# Reshaping a minibinder for a Spodoptera juvenile hormone-binding protein-like target

The target is a juvenile hormone-binding protein-like sequence from Spodoptera: MAVYRSLLVLAFAGCVLSEFGAPFEPCDKDDVKCISTAFQSFFEKTFNGVPNLDIKAIDPLIIPELTYEVDPDMGLLFEFKNVNVTGLKNQQILDFHMDTDKKTIVFKMKAELYIMGDVKISLTKHNKVFNGVYSASYTARGNTQYGYALVQKGNVVHIQIGPEVHSCEISEEPIITLDQSLQNVIDHDVDARALKPSFDTKKVTLRKNTLCRIEETAYTTVVHNIRSVMKAFPCRACFKNICE

The starting minibinder is: MKLEFDVDFDFEKLKKYFEERPEDYEGPTPIEYENGENILQVYNFITEDGKMYAVKKENGKIVFLSSEDDDYEVDDDELDLILEIVDAVAEKK

Modelled complex:
Amino acid sequence: MAVYRSLLVLAFAGCVLSEFGAPFEPCDKDDVKCISTAFQSFFEKTFNGVPNLDIKAIDPLIIPELTYEVDPDMGLLFEFKNVNVTGLKNQQILDFHMDTDKKTIVFKMKAELYIMGDVKISLTKHNKVFNGVYSASYTARGNTQYGYALVQKGNVVHIQIGPEVHSCEISEEPIITLDQSLQNVIDHDVDARALKPSFDTKKVTLRKNTLCRIEETAYTTVVHNIRSVMKAFPCRACFKNICE
Amino acid sequence: MKLEFDVDFDFEKLKKYFEERPEDYEGPTPIEYENGENILQVYNFITEDGKMYAVKKENGKIVFLSSEDDDYEVDDDELDLILEIVDAVAEKK
């Protein structure tokens, strides 16, 4: 008992672990509240990473680079570097469904995100480039789906999950800030000014699409961590009633 | 990880390939995603630590998706396994 509590403080910052040593309690597959609490407990206890379990940091989460065509018709391209994503520690699991006949899991989440990173904004049709800092605050809602299998190795059953599909939706208008120097250069560029009327007619959609691309990129790490913890612990550590 | 091979294949031949090898694979399991995409999912017992793969047809190609990290590099033994599957199910032109 004392040994486990010392490991918990070092690894999970003063959090209570299950009898399996997991950062969550097992749930009935249909108990969405239990499952939501288990996910939130997992994120809260592992947000800094747990390297020996192949669990990566998610808050902050660093995206080293990301290239995104914001609008091909306008020739608008963003290249992000070192994007710092915060808020995933406190994401809420809103819904969860396991279909034991089809062997699928779907869950929905909501997160209040803040991102900050370097951006290179290209007007590709004008061969122009602007560099600066991009930041945003927004609420993201996501839907994640993957298949699963119960895999027996020896006398222990584990859950393995397959490749995910994750989608993002942003309902509220996001708050986006470019640093003052970057904004000033764009505001005074003749080609950027010529594009502004076209950009303004669809900027809410383009901004939401860009921020969802960032969220979707970040969420691959979250799903990786879920996959890692399911490999590290037996099925019974996760679910009470599907492991036989 | 995503590996594409410029060959066409028969989904039933792919299902049969895995069904005939139950000591090597768990599945195949058809998965229909909410976005309309359909895959055959398998778990292999052959490679170290086992892996879940999704196999689909995309633009006339056979595509393997792995649940590993984006920067995961397939080693030679795993690539040989994937190529064996491709060779077994590829349709001749």
């Amino acid at each position: 008992m004392a040994v486990y509590r010392s490991l918990l403080v070092l690894a999970f910052a003063g959090c209570v672990l299950s009898e399996f040593g997991a950062p969550f309690e097992p749930c009935d597959k249909d108990d969405v509240k239990c499952i939501s609490t288990a996910f939130q407990s997992f994120f809260e206890k592992t947000f800094n990473g747990v390297p020996n379990l192949d669990i990566k940091a998610i808050d902050p989460l660093i995206i080293p680079e990301l290239t995104y065509e914001v609008d091909p018709d306008m020739g608008l391209l963003f290249e992000f570097k070192n994007v710092n994503v915060t808020g995933l520690k406190n994401q809420q699991i809103l819904d969860f469904h396991m279909d034991t006949d089809k062997k699928t899991i779907v869950f929905k989440m909501k997160a209040e995100l803040y991102i900050m990173g370097d951006v290179k904004i290209s007007l590709t049709k004008h061969n122009k480039v602007f560099n600066g800092v991009y930041s945003a605050s927004y609420t993201a809602r996501g839907n994640t789906q993957y298949g699963y299998a119960l895999v027996q190795k020896g006398n222990v059953v584990h859950i393995q999950i397959g490749p995910e599909v994750h989608s993002c939706e942003i309902s509220e208008e996001p708050i986006i800030t470019l640093d003052q120097s970057l904004q000033n250069v764009i505001d005074h560029d003749v080609d950027a000014r010529a594009l502004k009327p076209s950009f303004d007619t669809k900027k809410v959609t383009l901004r939401k699409n860009t921020l969802c691309r960032i969220e979707e990129t970040a969420y691959t790490t979250v799903v990786h961590n879920i996959r890692s913890v399911m490999k590290a612990f037996p099925c019974r550590a996760c679910f009470k009633n599907i492991c036989e | 990880m995503k590996l594409e091979f410029d060959v066409d294949f028969d989904f039933e031949k792919l299902k049969k390939y895995f069904e005939e090898r139950p000591e090597d694979y768990e599945g195949p399991t058809p998965i229909e995603y909410e976005n309309g995409e359909n895959i055959l999912q398998v778990y292999n017992f052959i490679t170290e630590d086992g892996k879940m793969y999704a196999v689909k047809k995309e633009n006339g190609k056979i595509v393997f998706l792995s649940s590993e990290d984006d920067d995961y590099e397939v080693d030679d033994d795993e690539l040989d396994l994937i190529l064996e599957i491709v060779d077994a199910v590829a349709e001749k032109k």

All structures and changes in binding described here come from computation, not measurement.

## The loop at binder position 69 and the central strands

What happens when the binder takes the paired swap D69A + D70N?

It scores below the starting design, which remains the incumbent. Binder D69 forms a salt bridge with target K56 and a hydrogen bond to target H224, and alanine can make neither. Binder N70 only grazes target T220, while binder G50 gains a backbone hydrogen bond to target Q160. Losing the acid at 69 is a plausible cost, though this round cannot separate the swaps.

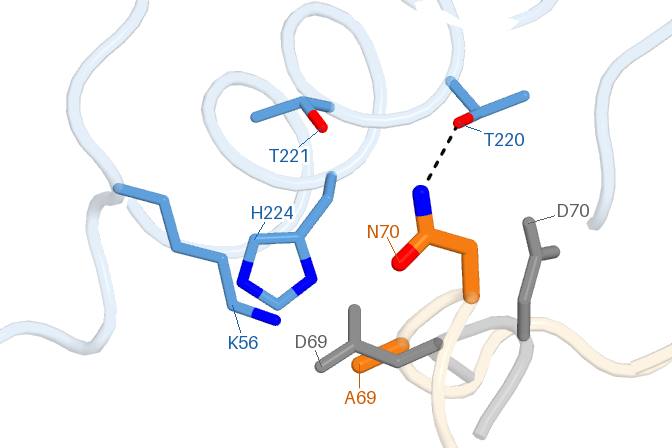
D69A + D70N near target K56, T220, T221 and H224, with old side chains gray, new ones orange and target residues blue. Throughout, dashed lines are the polar contacts of just the one model drawn; some don't hold up in repeat predictions, and the text doesn't count them.

How does A54L + D69G fare?

The calculation strongly disfavors it and finds no reliable pose. In the incumbent, binder A54 lies on strand 4 against target P163, where leucine may be too bulky. Glycine also removes the charged side chain at 69, so either swap could be responsible.

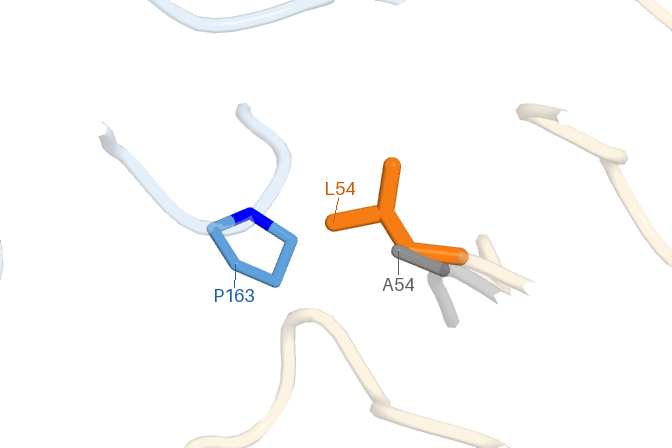
A54L beside target P163.

What does I31F do on the binder's strand 2?

It scores about level with the incumbent and is not kept. Isoleucine rests on target T104, and phenylalanine reaches both T104 and Q145. Binder S67 also gains a hydrogen bond to the backbone of target I161, but these additions bring no clear predicted benefit.

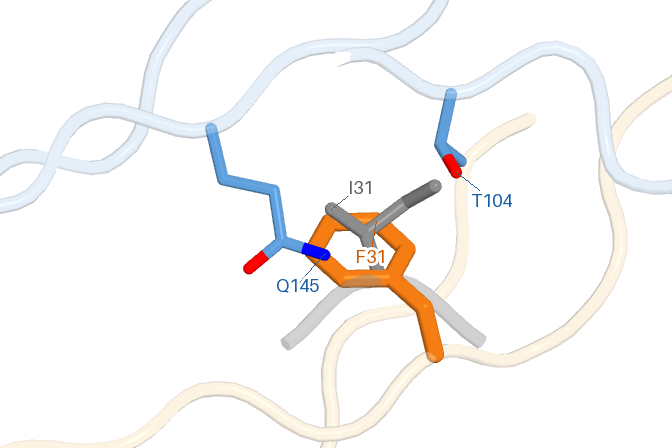
I31F with target T104 and Q145.

And N44L, on strand 3?

This design is predicted to bind more tightly and becomes the incumbent. The asparagine has no steady partner, whereas leucine brushes target T104, Y146 and G147. Backbone-mediated hydrogen bonds also appear from binder E34 to target S167 and from binder S67 to target I161. Leucine's own contact is so light that it may act indirectly, by steadying the strand or offering a less polar surface.

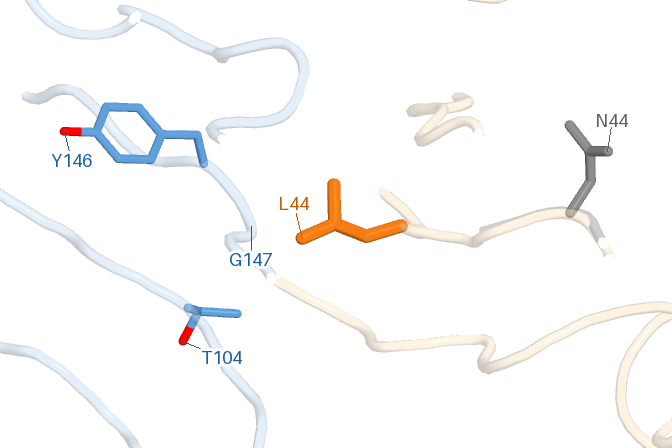
N44L near target T104, Y146 and G147.

## Strand 2 and the loop leading into it

Where does G27Q + Y33F land?

It scores far below the incumbent. Binder Q27 skims target K103 and A149, where glycine has no steady contact. At binder position 33, tyrosine lies against target V165 and S167, while phenylalanine meets Q145, Y146 and V165. Binder I31 leaves target Q145, and binder E32 and E34 lose their backbone hydrogen bonds to target Q145 and S167, suggesting that strand 2 sits less well.

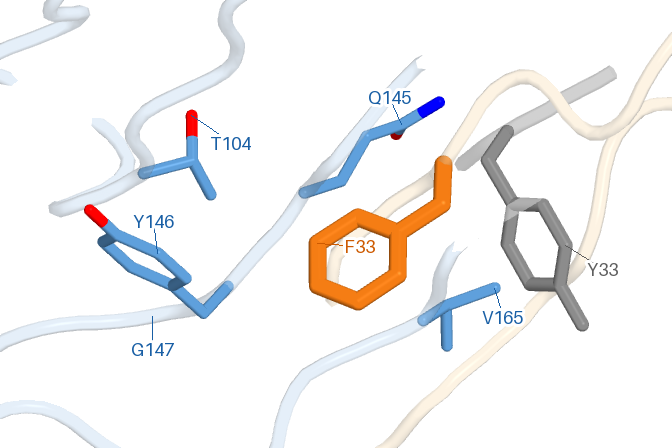
Y33F among target T104, Q145, Y146, G147 and V165.

What about G27Q by itself?

It too is predicted to bind much more weakly. The glutamine lies against target K103 and hydrogen-bonds to the backbone of target Y148, and binder L40 picks up target V165. However, the same backbone bonds from binder E32 and E34 vanish, and binder Y33 leaves target V165. In this setting, the new loop contacts seem to come at the expense of strand 2.

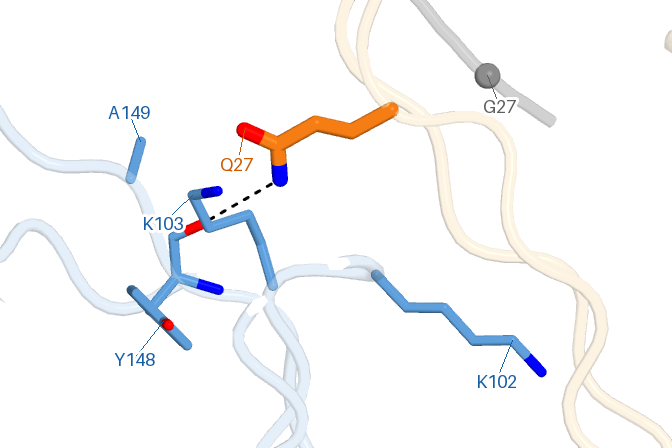
G27Q with target K102, K103, Y148 and A149.

How does the calculation treat Y33N?

It disfavors the swap. Asparagine gives up the ring's packing on target V165 and S167 and only grazes target H97 and V106. Binder E32 gains a salt bridge with target K102, but E32 and E34 again lose their backbone bonds, and binder E34 comes near the like-charged target D95. A small polar side chain appears to be a poor substitute for a ring here.

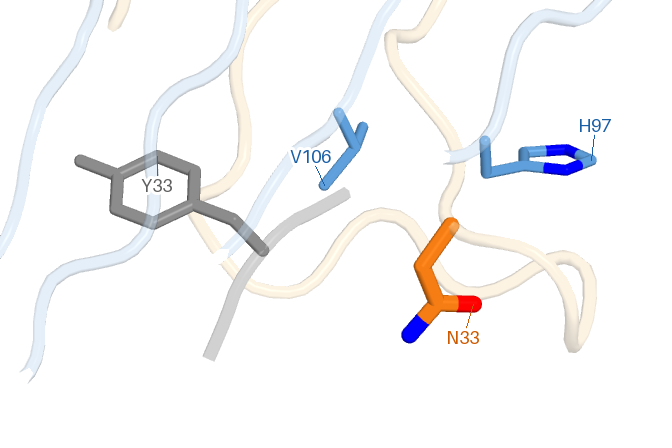
Y33N near target H97 and V106.

## Around the target's P163 loop

What follows from S67W in a binder loop?

The design scores far below the incumbent, with no dependable pose. Binder S67 hydrogen-bonds to the backbone of target I161 and to target R227, against which it also nestles. Tryptophan lacks the hydroxyl and is probably too large for that space.

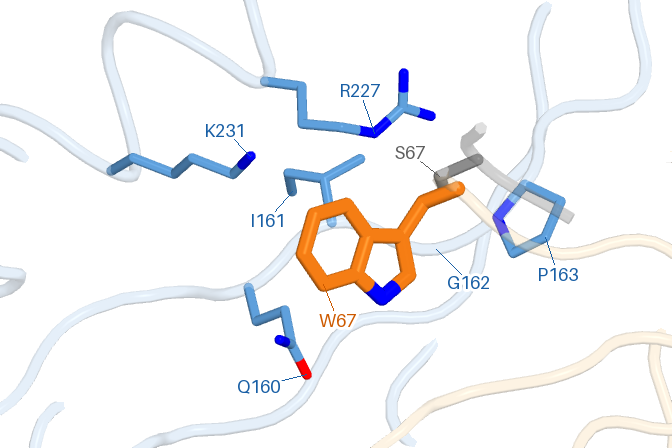
S67W among target Q160, I161, G162, P163, R227 and K231.

What is the result of Y53F + A54E on strand 4?

Binding is predicted to be much weaker. In the incumbent, both binder residues lightly touch target P163. Now E54 presses on that proline, F53 has no steady contact, and the pose shifts. Binder strand 2 finds new contacts with target K102, K103 and G147 but loses those from I31 and E32 to target Q145 and from Y33 to target V165. The larger, charged residue at 54 may displace the binder, although its effect is not isolated.

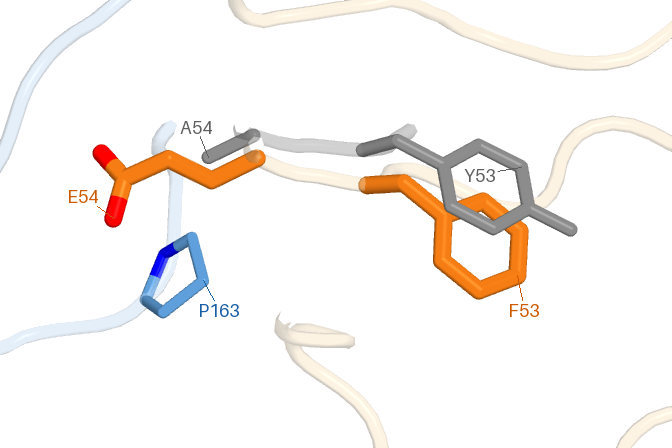
Y53F + A54E beside target P163.

And Y53T + A54V at the same positions?

This pair is also heavily disfavored, and no trustworthy pose emerges. Threonine removes a ring, while valine adds branching beside target P163. Every enlargement of binder A54 tried so far accompanies a large drop, which suggests limited room, but each comes with another swap.

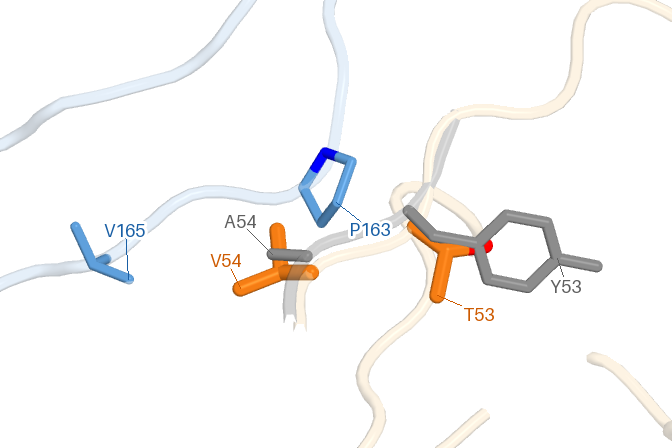
Y53T + A54V with target P163 and V165.

How does V42R on strand 3 compare?

It scores far lower, and its placement is uncertain. Binder V42 makes a hydrophobic contact with target V165. A long, charged arginine probably fits that spot badly, even with the acidic target E164 nearby.

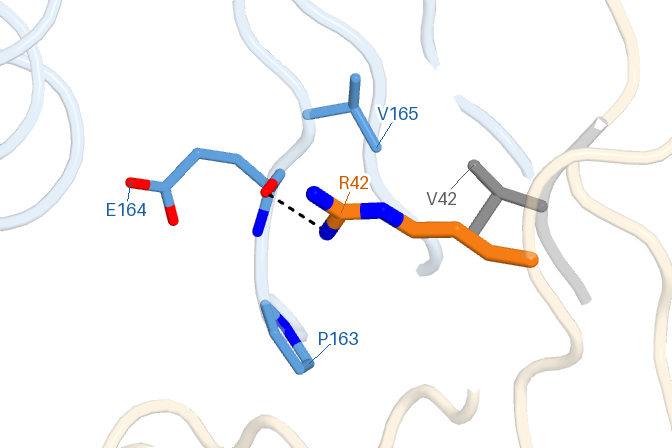
V42R near target P163, E164 and V165.

## Strands 2 and 5 and the loop at binder position 27

What does E32Y change?

The calculation disfavors it by a wide margin. Glutamate and tyrosine at this binder position make the same backbone hydrogen bond to target Q145, so the contacts do not explain the drop.

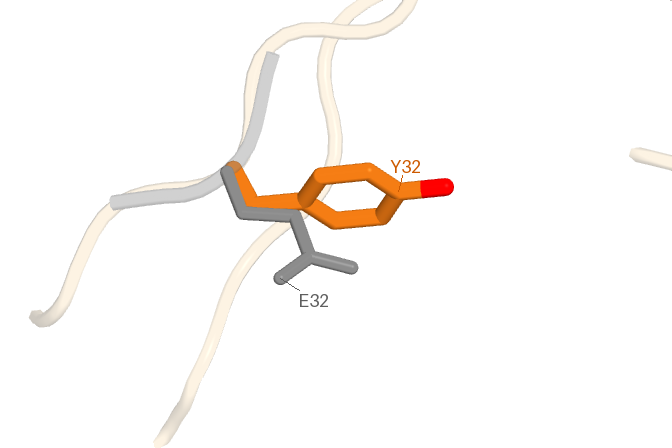
E32Y, with no target residue close enough to be drawn.

How does L65Q on strand 5 turn out?

It is predicted to bind far more weakly, and the complex cannot be modelled with confidence. Binder L65 rests on target P163, whose nonpolar ring suits leucine. Glutamine's polar amide is likely a poor partner for it.

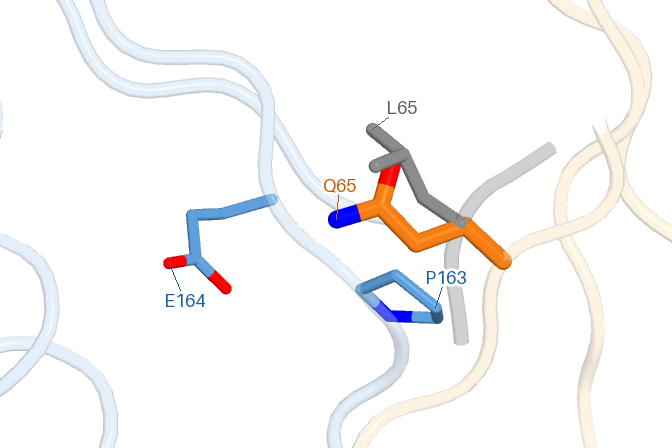
L65Q beside target P163 and E164.

What comes of combining I31V + Y33F?

The pair scores above the incumbent and replaces it, joining N44L. Binder residue 31 moves from target Q145 to K102 and T104, while binder F33 spreads across target T104, Q145, Y146 and V165. The backbone bond to target Q145 now comes from binder E34 instead of E32. E34 also trades its bond to target S167 for one to N143, binder P30 gains a backbone bond to target K102, and binder V42 leaves target V165. Strand 2 seems to settle into a different fit, for which neither swap alone can be credited.

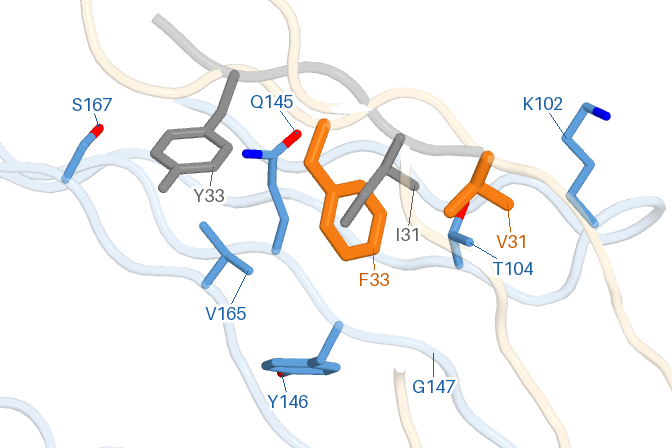
I31V + Y33F among target K102, T104, Q145, Y146, G147, V165 and S167.

What does G27Q do in this new incumbent?

Here it is favored, and it is kept. Where glycine has no steady contact, glutamine lies against target K103 and A149 and hydrogen-bonds to the backbone of target Y148. Binder P30, L40 and M52 lose contacts with target K102, V165 and G147 respectively, but binder E34 keeps its backbone bond to target Q145. This design differs from the strongly disfavored G27Q + Y33F variant only by I31V, so the smaller valine apparently lets the loop and strand engage together.

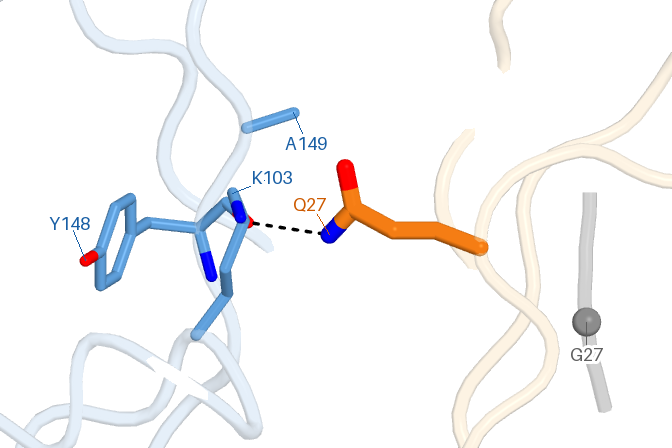
G27Q with target K103, Y148 and A149.

## What the target asks of a binder

The best design carries G27Q + I31V + Y33F + N44L and scores far above the start, with a confidently modelled interface: MKLEFDVDFDFEKLKKYFEERPEDYEQPTPVEFENGENILQVYLFITEDGKMYAVKKENGKIVFLSSEDDDYEVDDDELDLILEIVDAVAEKK

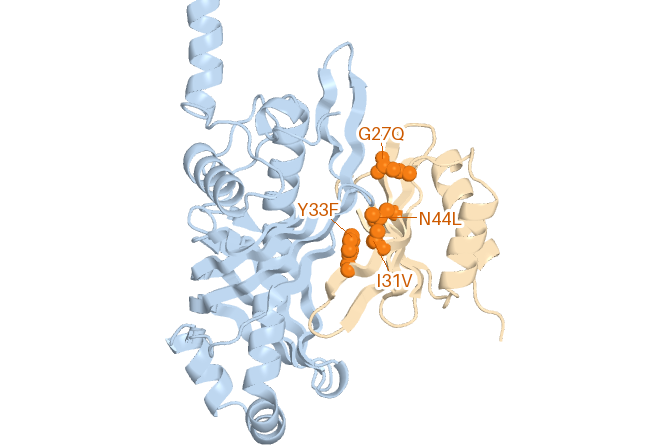
The whole final complex, with the target pale blue, the binder pale orange and side chains that differ from the start as orange spheres.

The predictions favor a binder whose strand 2 lies along target Q145, with a backbone hydrogen bond from binder E34, whose acid also pairs with target K108. They favor a compact valine at binder 31, against target K102 and T104, together with phenylalanine at 33, covering target T104, Q145, Y146 and V165. Glutamine at binder 27 is favored only in that setting, and leucine at 44 helps despite little direct contact.

The rest of the modelled interface rests on binder T29 against target K102, binder G50 bonded through its backbone to target Q160, and binder M52 across target Y148, A149, Q160 and G162. Binder 65 is best left a nonpolar leucine on target P163, and binder 67 a small serine beside target R227.

The calculations argue against asparagine at binder 33, arginine at 42, glutamine at 65, tryptophan at 67 and, for unclear reasons, tyrosine at 32. They also lean toward keeping binder Y53, A54 and D69, although those are changed only in paired swaps.